The target was a thioesterase from Actinomycetes.

Target sequence: MTHRDAFNAALAHLVPQAHRMGVRAVELEPGRIACRVPLDGNGNHIGTMYAGVLFTVAEVLGGGICLPSFDLTRYYPVVRSVRIDFTKPARTDVVAEAALDGIEAIRTEVQAHGRADFTLNATLRDTTGIVVASTEGAYQLRAR

Starting minibinder sequence: ESEIVREFRRRLKEADEKGKSDRDLLLIYVKAVRLANEHGDDEQVDKAYEELMKMLEERKKRNQ

Predicted complex (target, then binder):
């Protein structure tokens, strides 16, 4: 069972609203995450994805990327802020992806000071590869 | 049985006895998956998942 499979198995308990939207990780490794959300059940009457669903698939990346990267029995992530820009209509399923550099530095900082800030920027693409939205997220890992 | 699965089972039982949430149990499971992936041991990961699901089912029956 991969990190991706473990996240998807746990999603209903961790983020039930995202699970209900059909959000699922399609890639999850230390420092890398991609999640997909279906258009079906999440669109408006003109066939574009609801903005709140786009925000949700992007926002869950912050918690999700932490699962393979850090010991969450000892640390927990909090979201500080997320800015989203909607650049084109989303008329298909959407994949949100992000990468996190400097995992060892984050570990060292949270061990030394009880908290560590990190940034996670996501790109949201439709099935044709067109960017439909992007995010800038500020997060903090905290000791329990 | 591997050390990863034995430690996971011990922590899962301890957390349940202390009244920890289903979320806390899931975090213990995720840690076991992370450790097992470092060893490339798919069978250990499958056993950890099966034990988590059994525990969650037992907790639901207790709370009915």
């Amino acid at each position: 069972m991969t990190h991706r499979d473990a996240f998807n198995a746990a999603l209903a308990h961790l983020v039930p609203q995202a699970h209900r939207m059909g959000v699922r990780a399609v890639e999850l490794e230390p420092g890398r995450i991609a999640c997909r959300v279906p258009l079906d059940g999440n669109g408006n009457h003109i066939g574009t994805m609801y903005a709140g669903v786009l925000f949700t698939v992007a926002e869950v990346l912050g918690g999700g990327i932490c699962l393979p990267s850090f010991d969450l029995t000892r640390y927990y992530p909090v979201v500080r802020s997320v800015r989203i820009d909607f650049t084109k209509p989303a008329r298909t399923d959407v994949v949100a992806e992000a990468a996190l550099d400097g995992i060892e530095a984050i570990r060292t900082e949270v061990q030394a000071h009880g908290r560590a800030d990190f940034t996670l920027n996501a790109t949201l693409r439709d099935t044709t590869g067109i960017v439909v939205a992007s995010t800038e997220g500020a997060y903090q890992l905290r000791a329990r | 049985e591997s050390e990863i699965v034995r430690e996971f089972r011990r922590r899962l039982k301890e957390a349940d006895e202390k009244g920890k949430s289903d979320r806390d149990l899931l975090l213990i499971y995720v840690k076991a998956v992370r450790l097992a992936n470092e060893h490339g041991d798919d069978e250990q990961v499958d056993k950890a998942y099966e034990e988590l699901m059994k525990m969650l089912e037992e907790r639901k029956k207790r709370n009915q």

All structures and outcomes described here were computed, not measured.

## Variant 1: position 29

Due to a swap of Y to H at position 29, the predicted interaction was undermined. Y29, on the binder's second helix, had rested against target A6, whereas the variant could not be placed reliably. A smaller, more polar ring probably suited that methyl group less well.

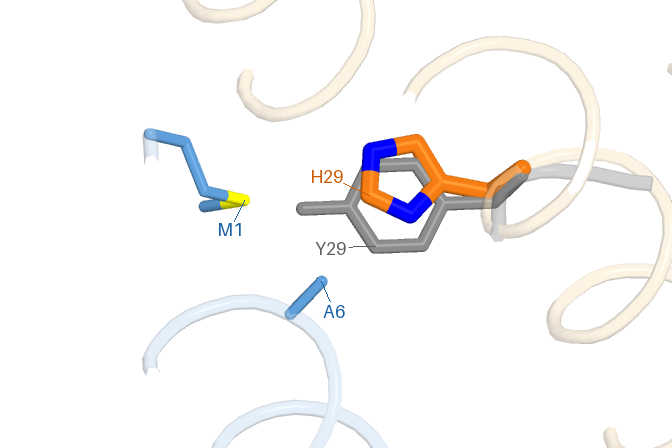
Y to H at position 29, with the old side chain in gray, the new in orange, and target M1 and A6 in blue. The close-ups each come from a single predicted structure, whose polar contacts are dashed; some don't hold up in repeat predictions, and the text doesn't count them.

## Variant 2: position 22

Relative to the starting design, D to T at position 22 seemed to leave predicted complex formation unaffected. On the second helix, threonine leaned on target H13, which aspartate had only grazed, but this brought no clear benefit and was not kept.

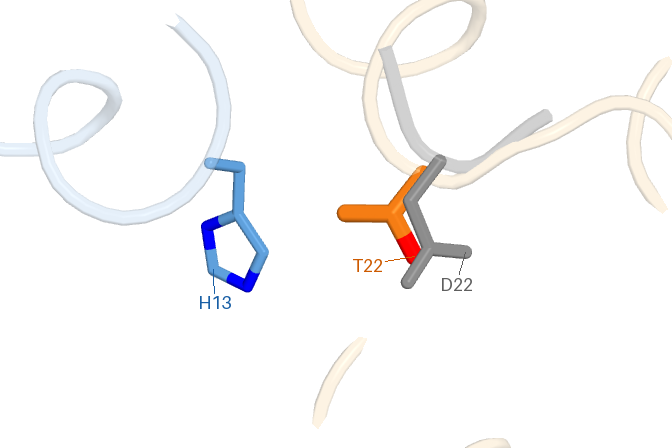
D to T at position 22, beside target H13.

## Variant 3: position 23

According to the prediction, the variant with R to W at position 23 bound worse than the starting design. R23, early in the second helix, had lain against target L14. Tryptophan gave no dependable binding pose, perhaps because its rigid rings fitted less easily than flexible arginine.

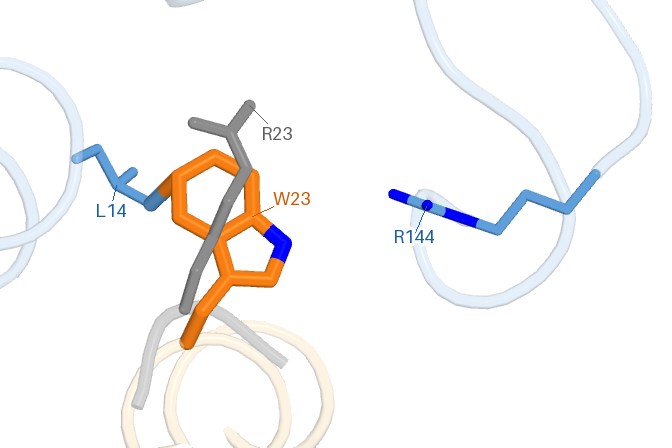
R to W at position 23, near target L14 and R144.

## Variant 4: positions 29 and 37

The model indicated that Y to F at position 29, with N to V at position 37, strengthened the interface. F29 retained target A6 and added M1, while V37 stayed against target H3 without asparagine's hydrogen bond. Binder D46 also gained a hydrogen bond to the target's M1 backbone. More nonpolar packing may have helped, although neither swap was tested alone. Both were carried forward.

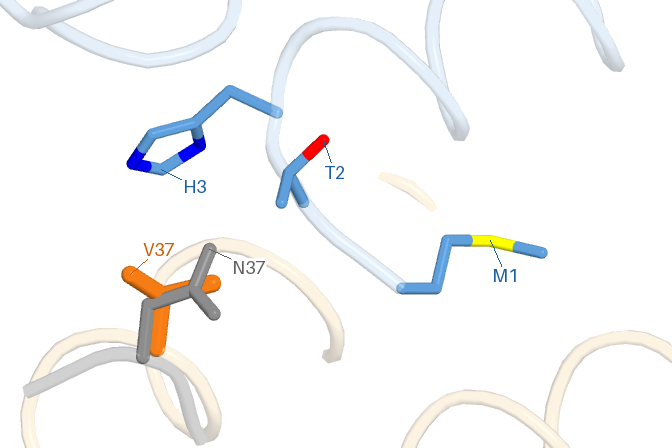
N to V at position 37, beside target M1, T2 and H3.

## Variant 5: position 30

With V to L at position 30, the interface was expected to become stronger. From the middle of the second helix, valine had met only target L67. The longer leucine also reached target A6 and A10, apparently bridging these nonpolar side chains, and was kept.

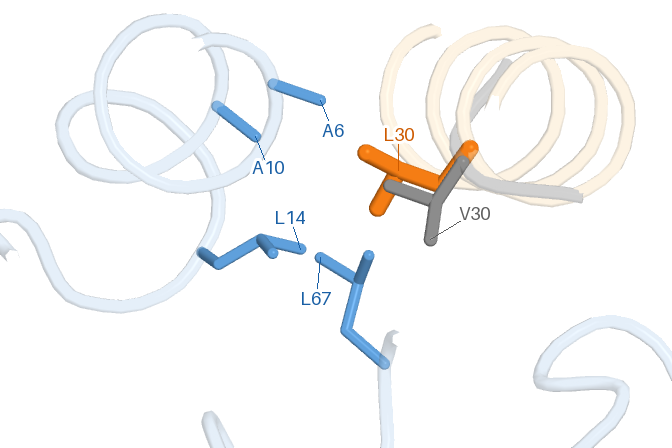
V to L at position 30, among target A6, A10, L14 and L67.

## Variant 6: position 30

For L to H at position 30, predicted binding was likely on par with the best design so far. Histidine preserved the contacts with target A6, A10 and L67, suggesting that reach mattered more here than strict hydrophobicity. Leucine stayed.

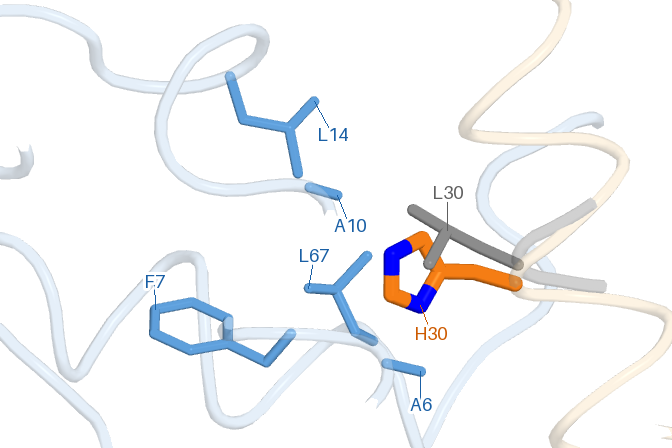
L to H at position 30, among target A6, F7, A10, L14 and L67.

## Variant 7: positions 31 and 37

Owing to K to I at position 31 and V to T at position 37, the modelled interaction was severely undermined. Binder K31 had touched target T73 and formed a salt bridge with D71, while V37 had met target H3. No reliable complex emerged. Facing a carboxylate with isoleucine was plausibly costly, but threonine's share could not be separated.

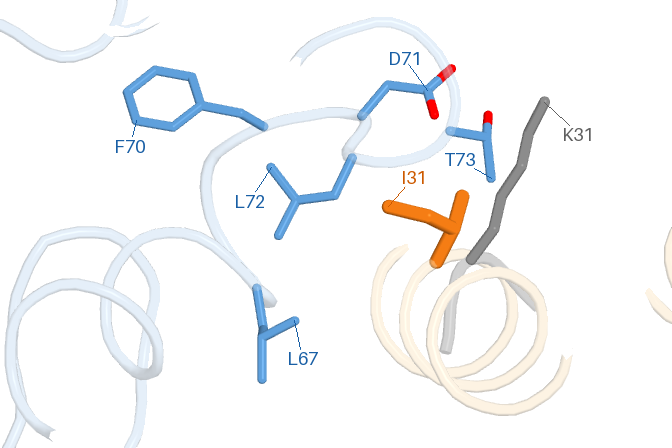
K to I at position 31, near target L67 and F70 through T73.

## Variant 8: positions 23 and 30

Compared with the best design so far, R to F at position 23 plus L to V at position 30 seemed to disfavor complex formation in the model. F23 settled against target L14, which arginine now only brushed, but V30 gave up target A6 and A10. The earlier comparison of valine and leucine suggested that the shortening contributed.

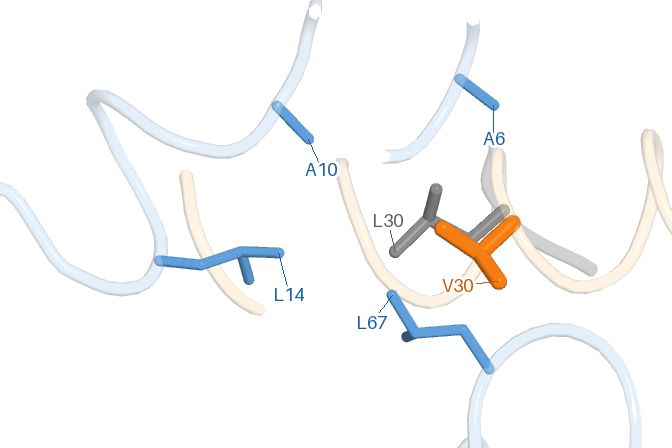
L to V at position 30, among target A6, A10, L14 and L67.

## Variant 9: position 33

The variant with V to E at position 33 was predicted to bind far worse than the best design so far. On the second helix, glutamate kept valine's contact with target A6 and added hydrogen bonds to H3. These probably failed to repay the cost of stripping water from a charged group.

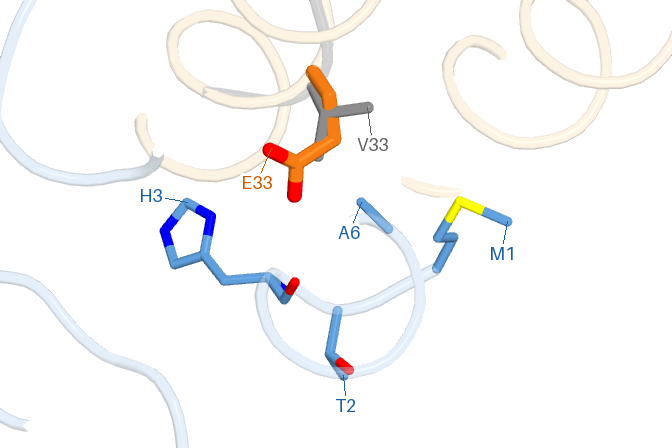
V to E at position 33, near target M1, T2, H3 and A6.

## Variant 10: position 34

In the model, R to E at position 34 greatly weakened the interface. From the second helix, arginine had spanned target H3, P68, S69 and F70, donating a hydrogen bond to the F70 backbone. Glutamate, shorter and unable to donate that bond, yielded no trustworthy pose.

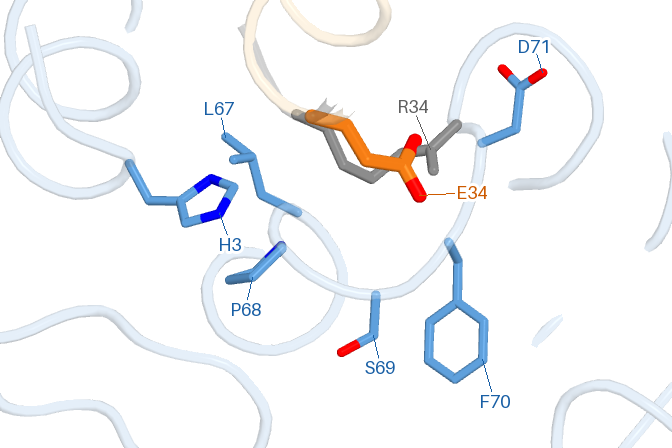
R to E at position 34, near target H3 and L67 through D71.

## Variant 11: position 33

With V to K at position 33, the interface was expected to become much weaker. Lysine retained target A6, reached T2 and hydrogen-bonded to the M1 backbone, while binder V45 lost its contact with target M1. Since both charges fared badly, the site appeared to prefer a compact, uncharged side chain.

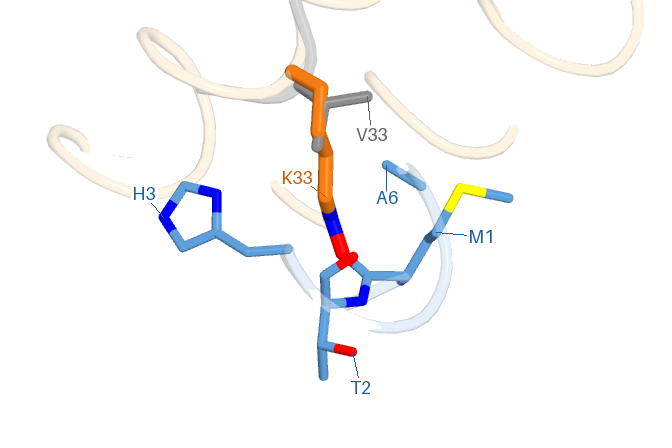
V to K at position 33, near target M1, T2, H3 and A6.

## Variant 12: position 34

For R to W at position 34, computed binding was likely far looser than in the best design so far. Arginine had followed the target loop from P68 to F70, whereas this variant had no convincing placement. Bulk alone apparently could not replace a flexible chain with a charged tip.

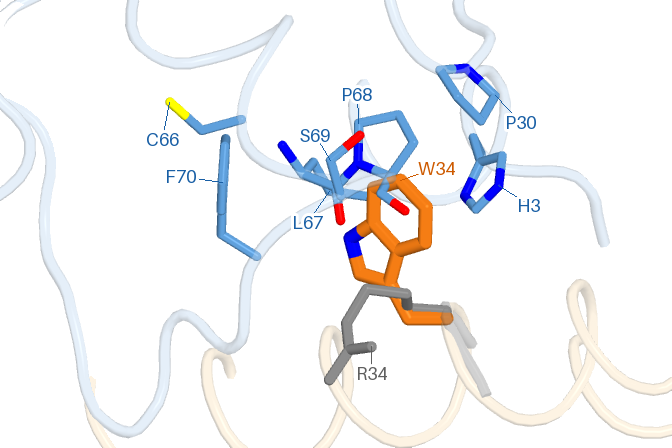
R to W at position 34, laid onto the earlier design's pose, near target H3, P30 and C66 through F70.

## Variant 13: positions 27 and 34

Due to L to F at position 27 and R to L at position 34, the predicted interaction suffered. On the second helix, F27 engaged target L14, L72, T73 and R144, which leucine had only skimmed. L34 stayed against the target loop but lost H3 and the hydrogen bond to F70. Losing arginine may have outweighed the added aromatic packing.

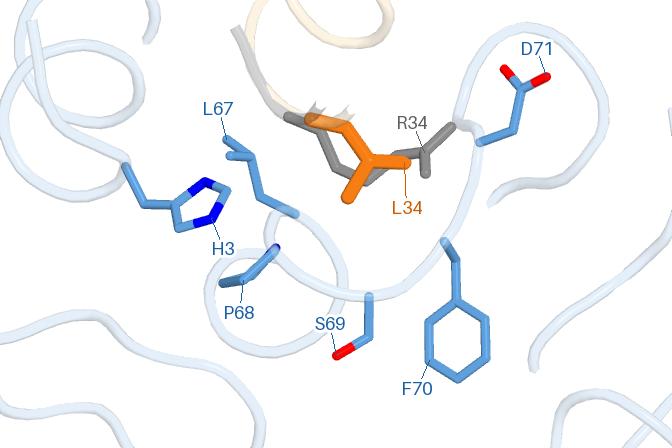
R to L at position 34, near target H3 and L67 through D71.

## Variant 14: position 42

Relative to the best design so far, D to E at position 42 seemed to favor predicted complex formation, and it was kept. On the third helix, both residues made the same backbone-to-backbone hydrogen bond with target M1, so the contacts did not explain the gain.

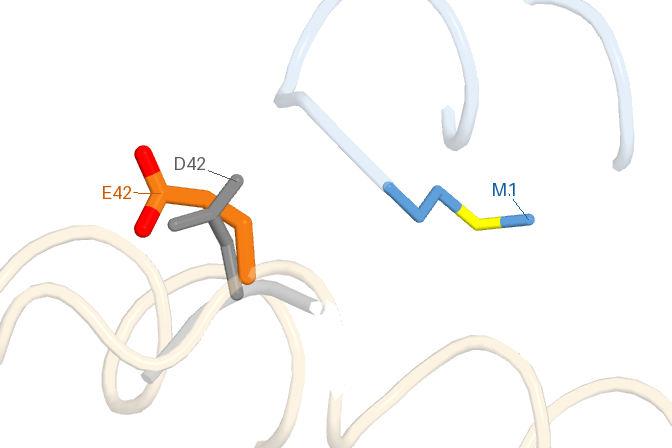
D to E at position 42, beside target M1.

## Variant 15: position 34

According to the prediction, the variant with R to H at position 34 bound far worse than the best design so far. Histidine touched target S69 and hydrogen-bonded to the P68 backbone, but lost arginine's contacts with target H3, F70 and D71. It was probably too short to cover the loop.

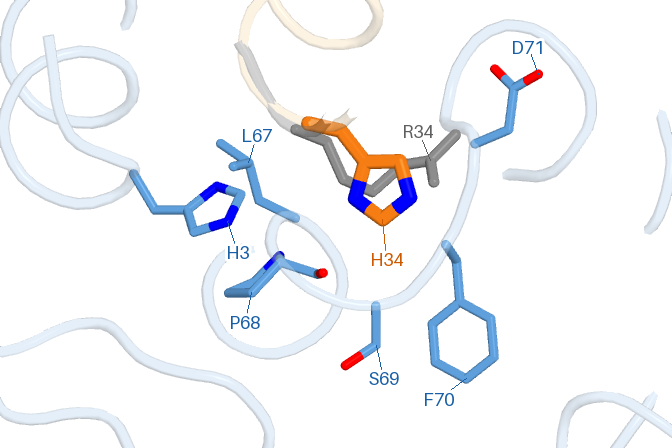
R to H at position 34, near target H3 and L67 through D71.

## Variant 16: position 49

The model indicated that Y to I at position 49 weakened the interface. On the third helix, tyrosine had covered target M1 and A9, whereas isoleucine met D5 and A9. Binder F29 also lost target M1, and binder D46 approached the like-charged target D5. Poorer cover of the methionine and charge repulsion may both have contributed.

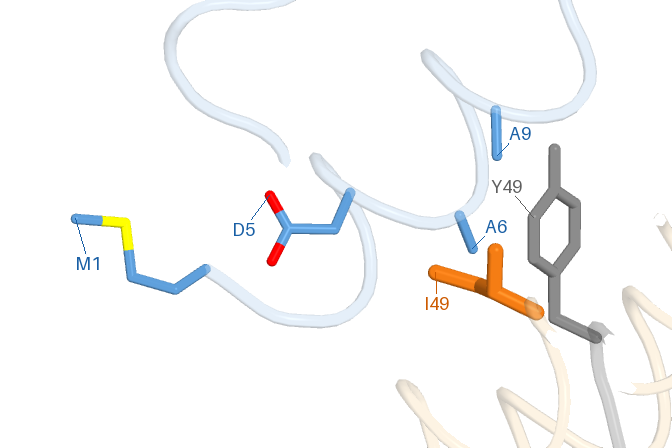
Y to I at position 49, near target M1, D5, A6 and A9.

## Variant 17: positions 26 and 31

With L to Y at position 26 and K to N at position 31, the interface was expected to become stronger. On the second helix, Y26 kept target A10 and H13 but released L14. N31 remained against target D71, giving up the salt bridge and the contact with T73. New hydrogen bonds, from binder R11 to target T73 and from binder R23 to the target's H13 backbone, may have offset those lost by binder R34 and E42. Neither swap could be credited alone, and both were kept.

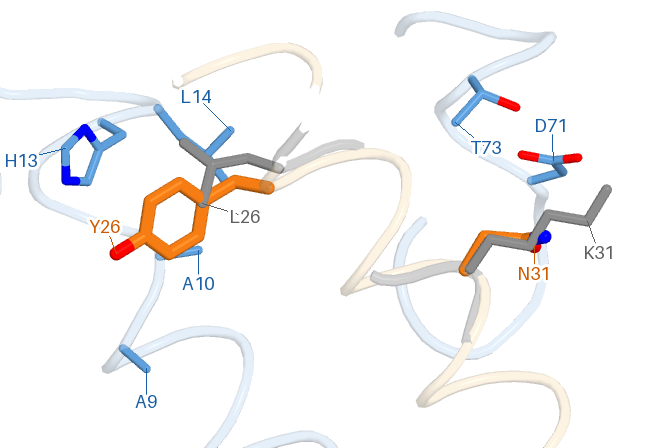
L to Y at position 26 and K to N at position 31, with target A9, A10, H13, L14, D71 and T73.

## Variant 18: position 45

For V to G at position 45, predicted binding was likely tighter than in the best design so far. Glycine, on the third helix, gave up most of valine's contact with target M1. However, binder V33 reached M1, binder V37 met target T2, and binder E42 regained its backbone hydrogen bond. Removing the side chain perhaps let the target's N-terminus settle closer, and the swap was kept.

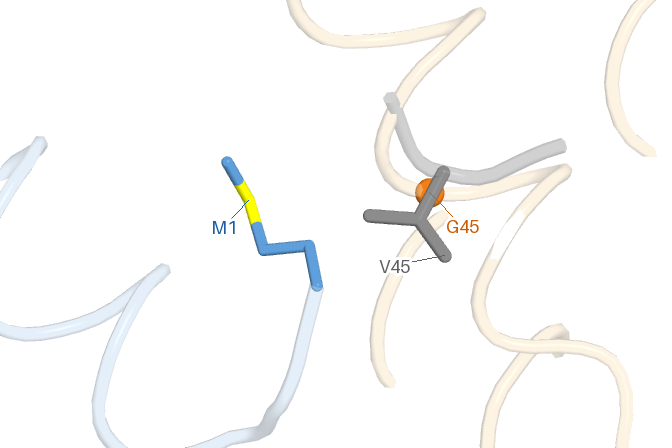
V to G at position 45, beside target M1.

## Variant 19: position 11

After R to E at position 11, the predicted interaction was essentially undisturbed. On the first helix, arginine had hydrogen-bonded to target T73, while glutamate made no lasting contact, so that bond appeared dispensable. The swap was not adopted.

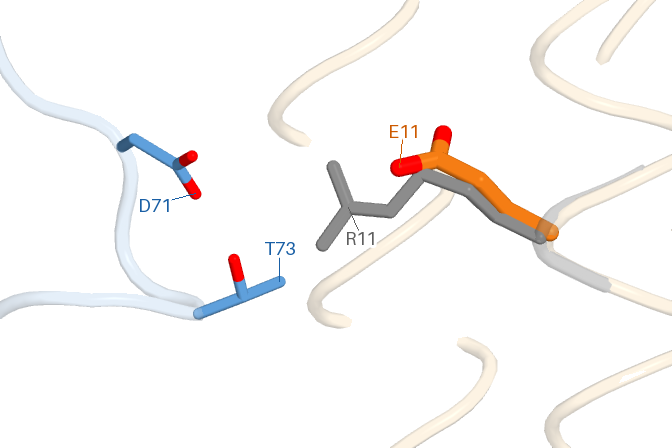
R to E at position 11, near target D71 and T73.

## The final design

Variant 18 was the best overall, with far better predicted binding than the start. It carried Y26, F29, L30, N31, V37, E42 and G45.

Final sequence: ESEIVREFRRRLKEADEKGKSDRDLYLIFLNAVRLAVEHGDEEQGDKAYEELMKMLEERKKRNQ

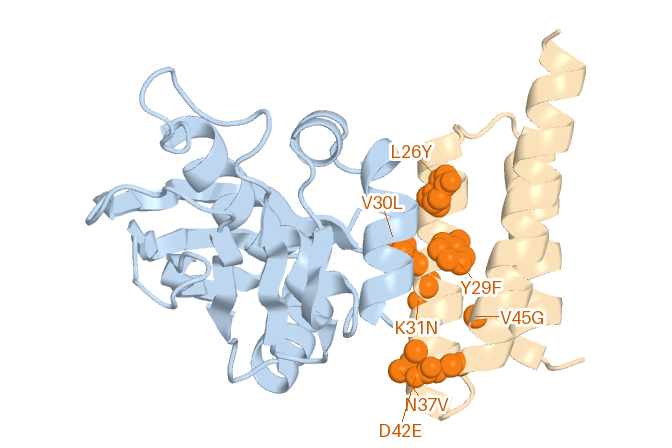
The whole final complex, with the target in pale blue, the binder in pale orange, and side chains that differ from the start as orange spheres.

The predictions favored a largely nonpolar second helix against the target's N-terminal region. Binder F29 and a compact V33 covered target M1 and A6, while position 30 needed enough reach to join target A6, A10 and L67. Along the target loop from P68 to D71, binder R34 outperformed every replacement tried. On the third helix, aromatic Y49, E42 and a minimal G45 were favored around target M1. Binder Y26 with polar N31, and V37 with F29, were supported only as pairs.

The predictions disfavored either charge at binder position 33, histidine at 29, tryptophan at 23 and isoleucine at 49, as well as isoleucine at 31 combined with threonine at 37.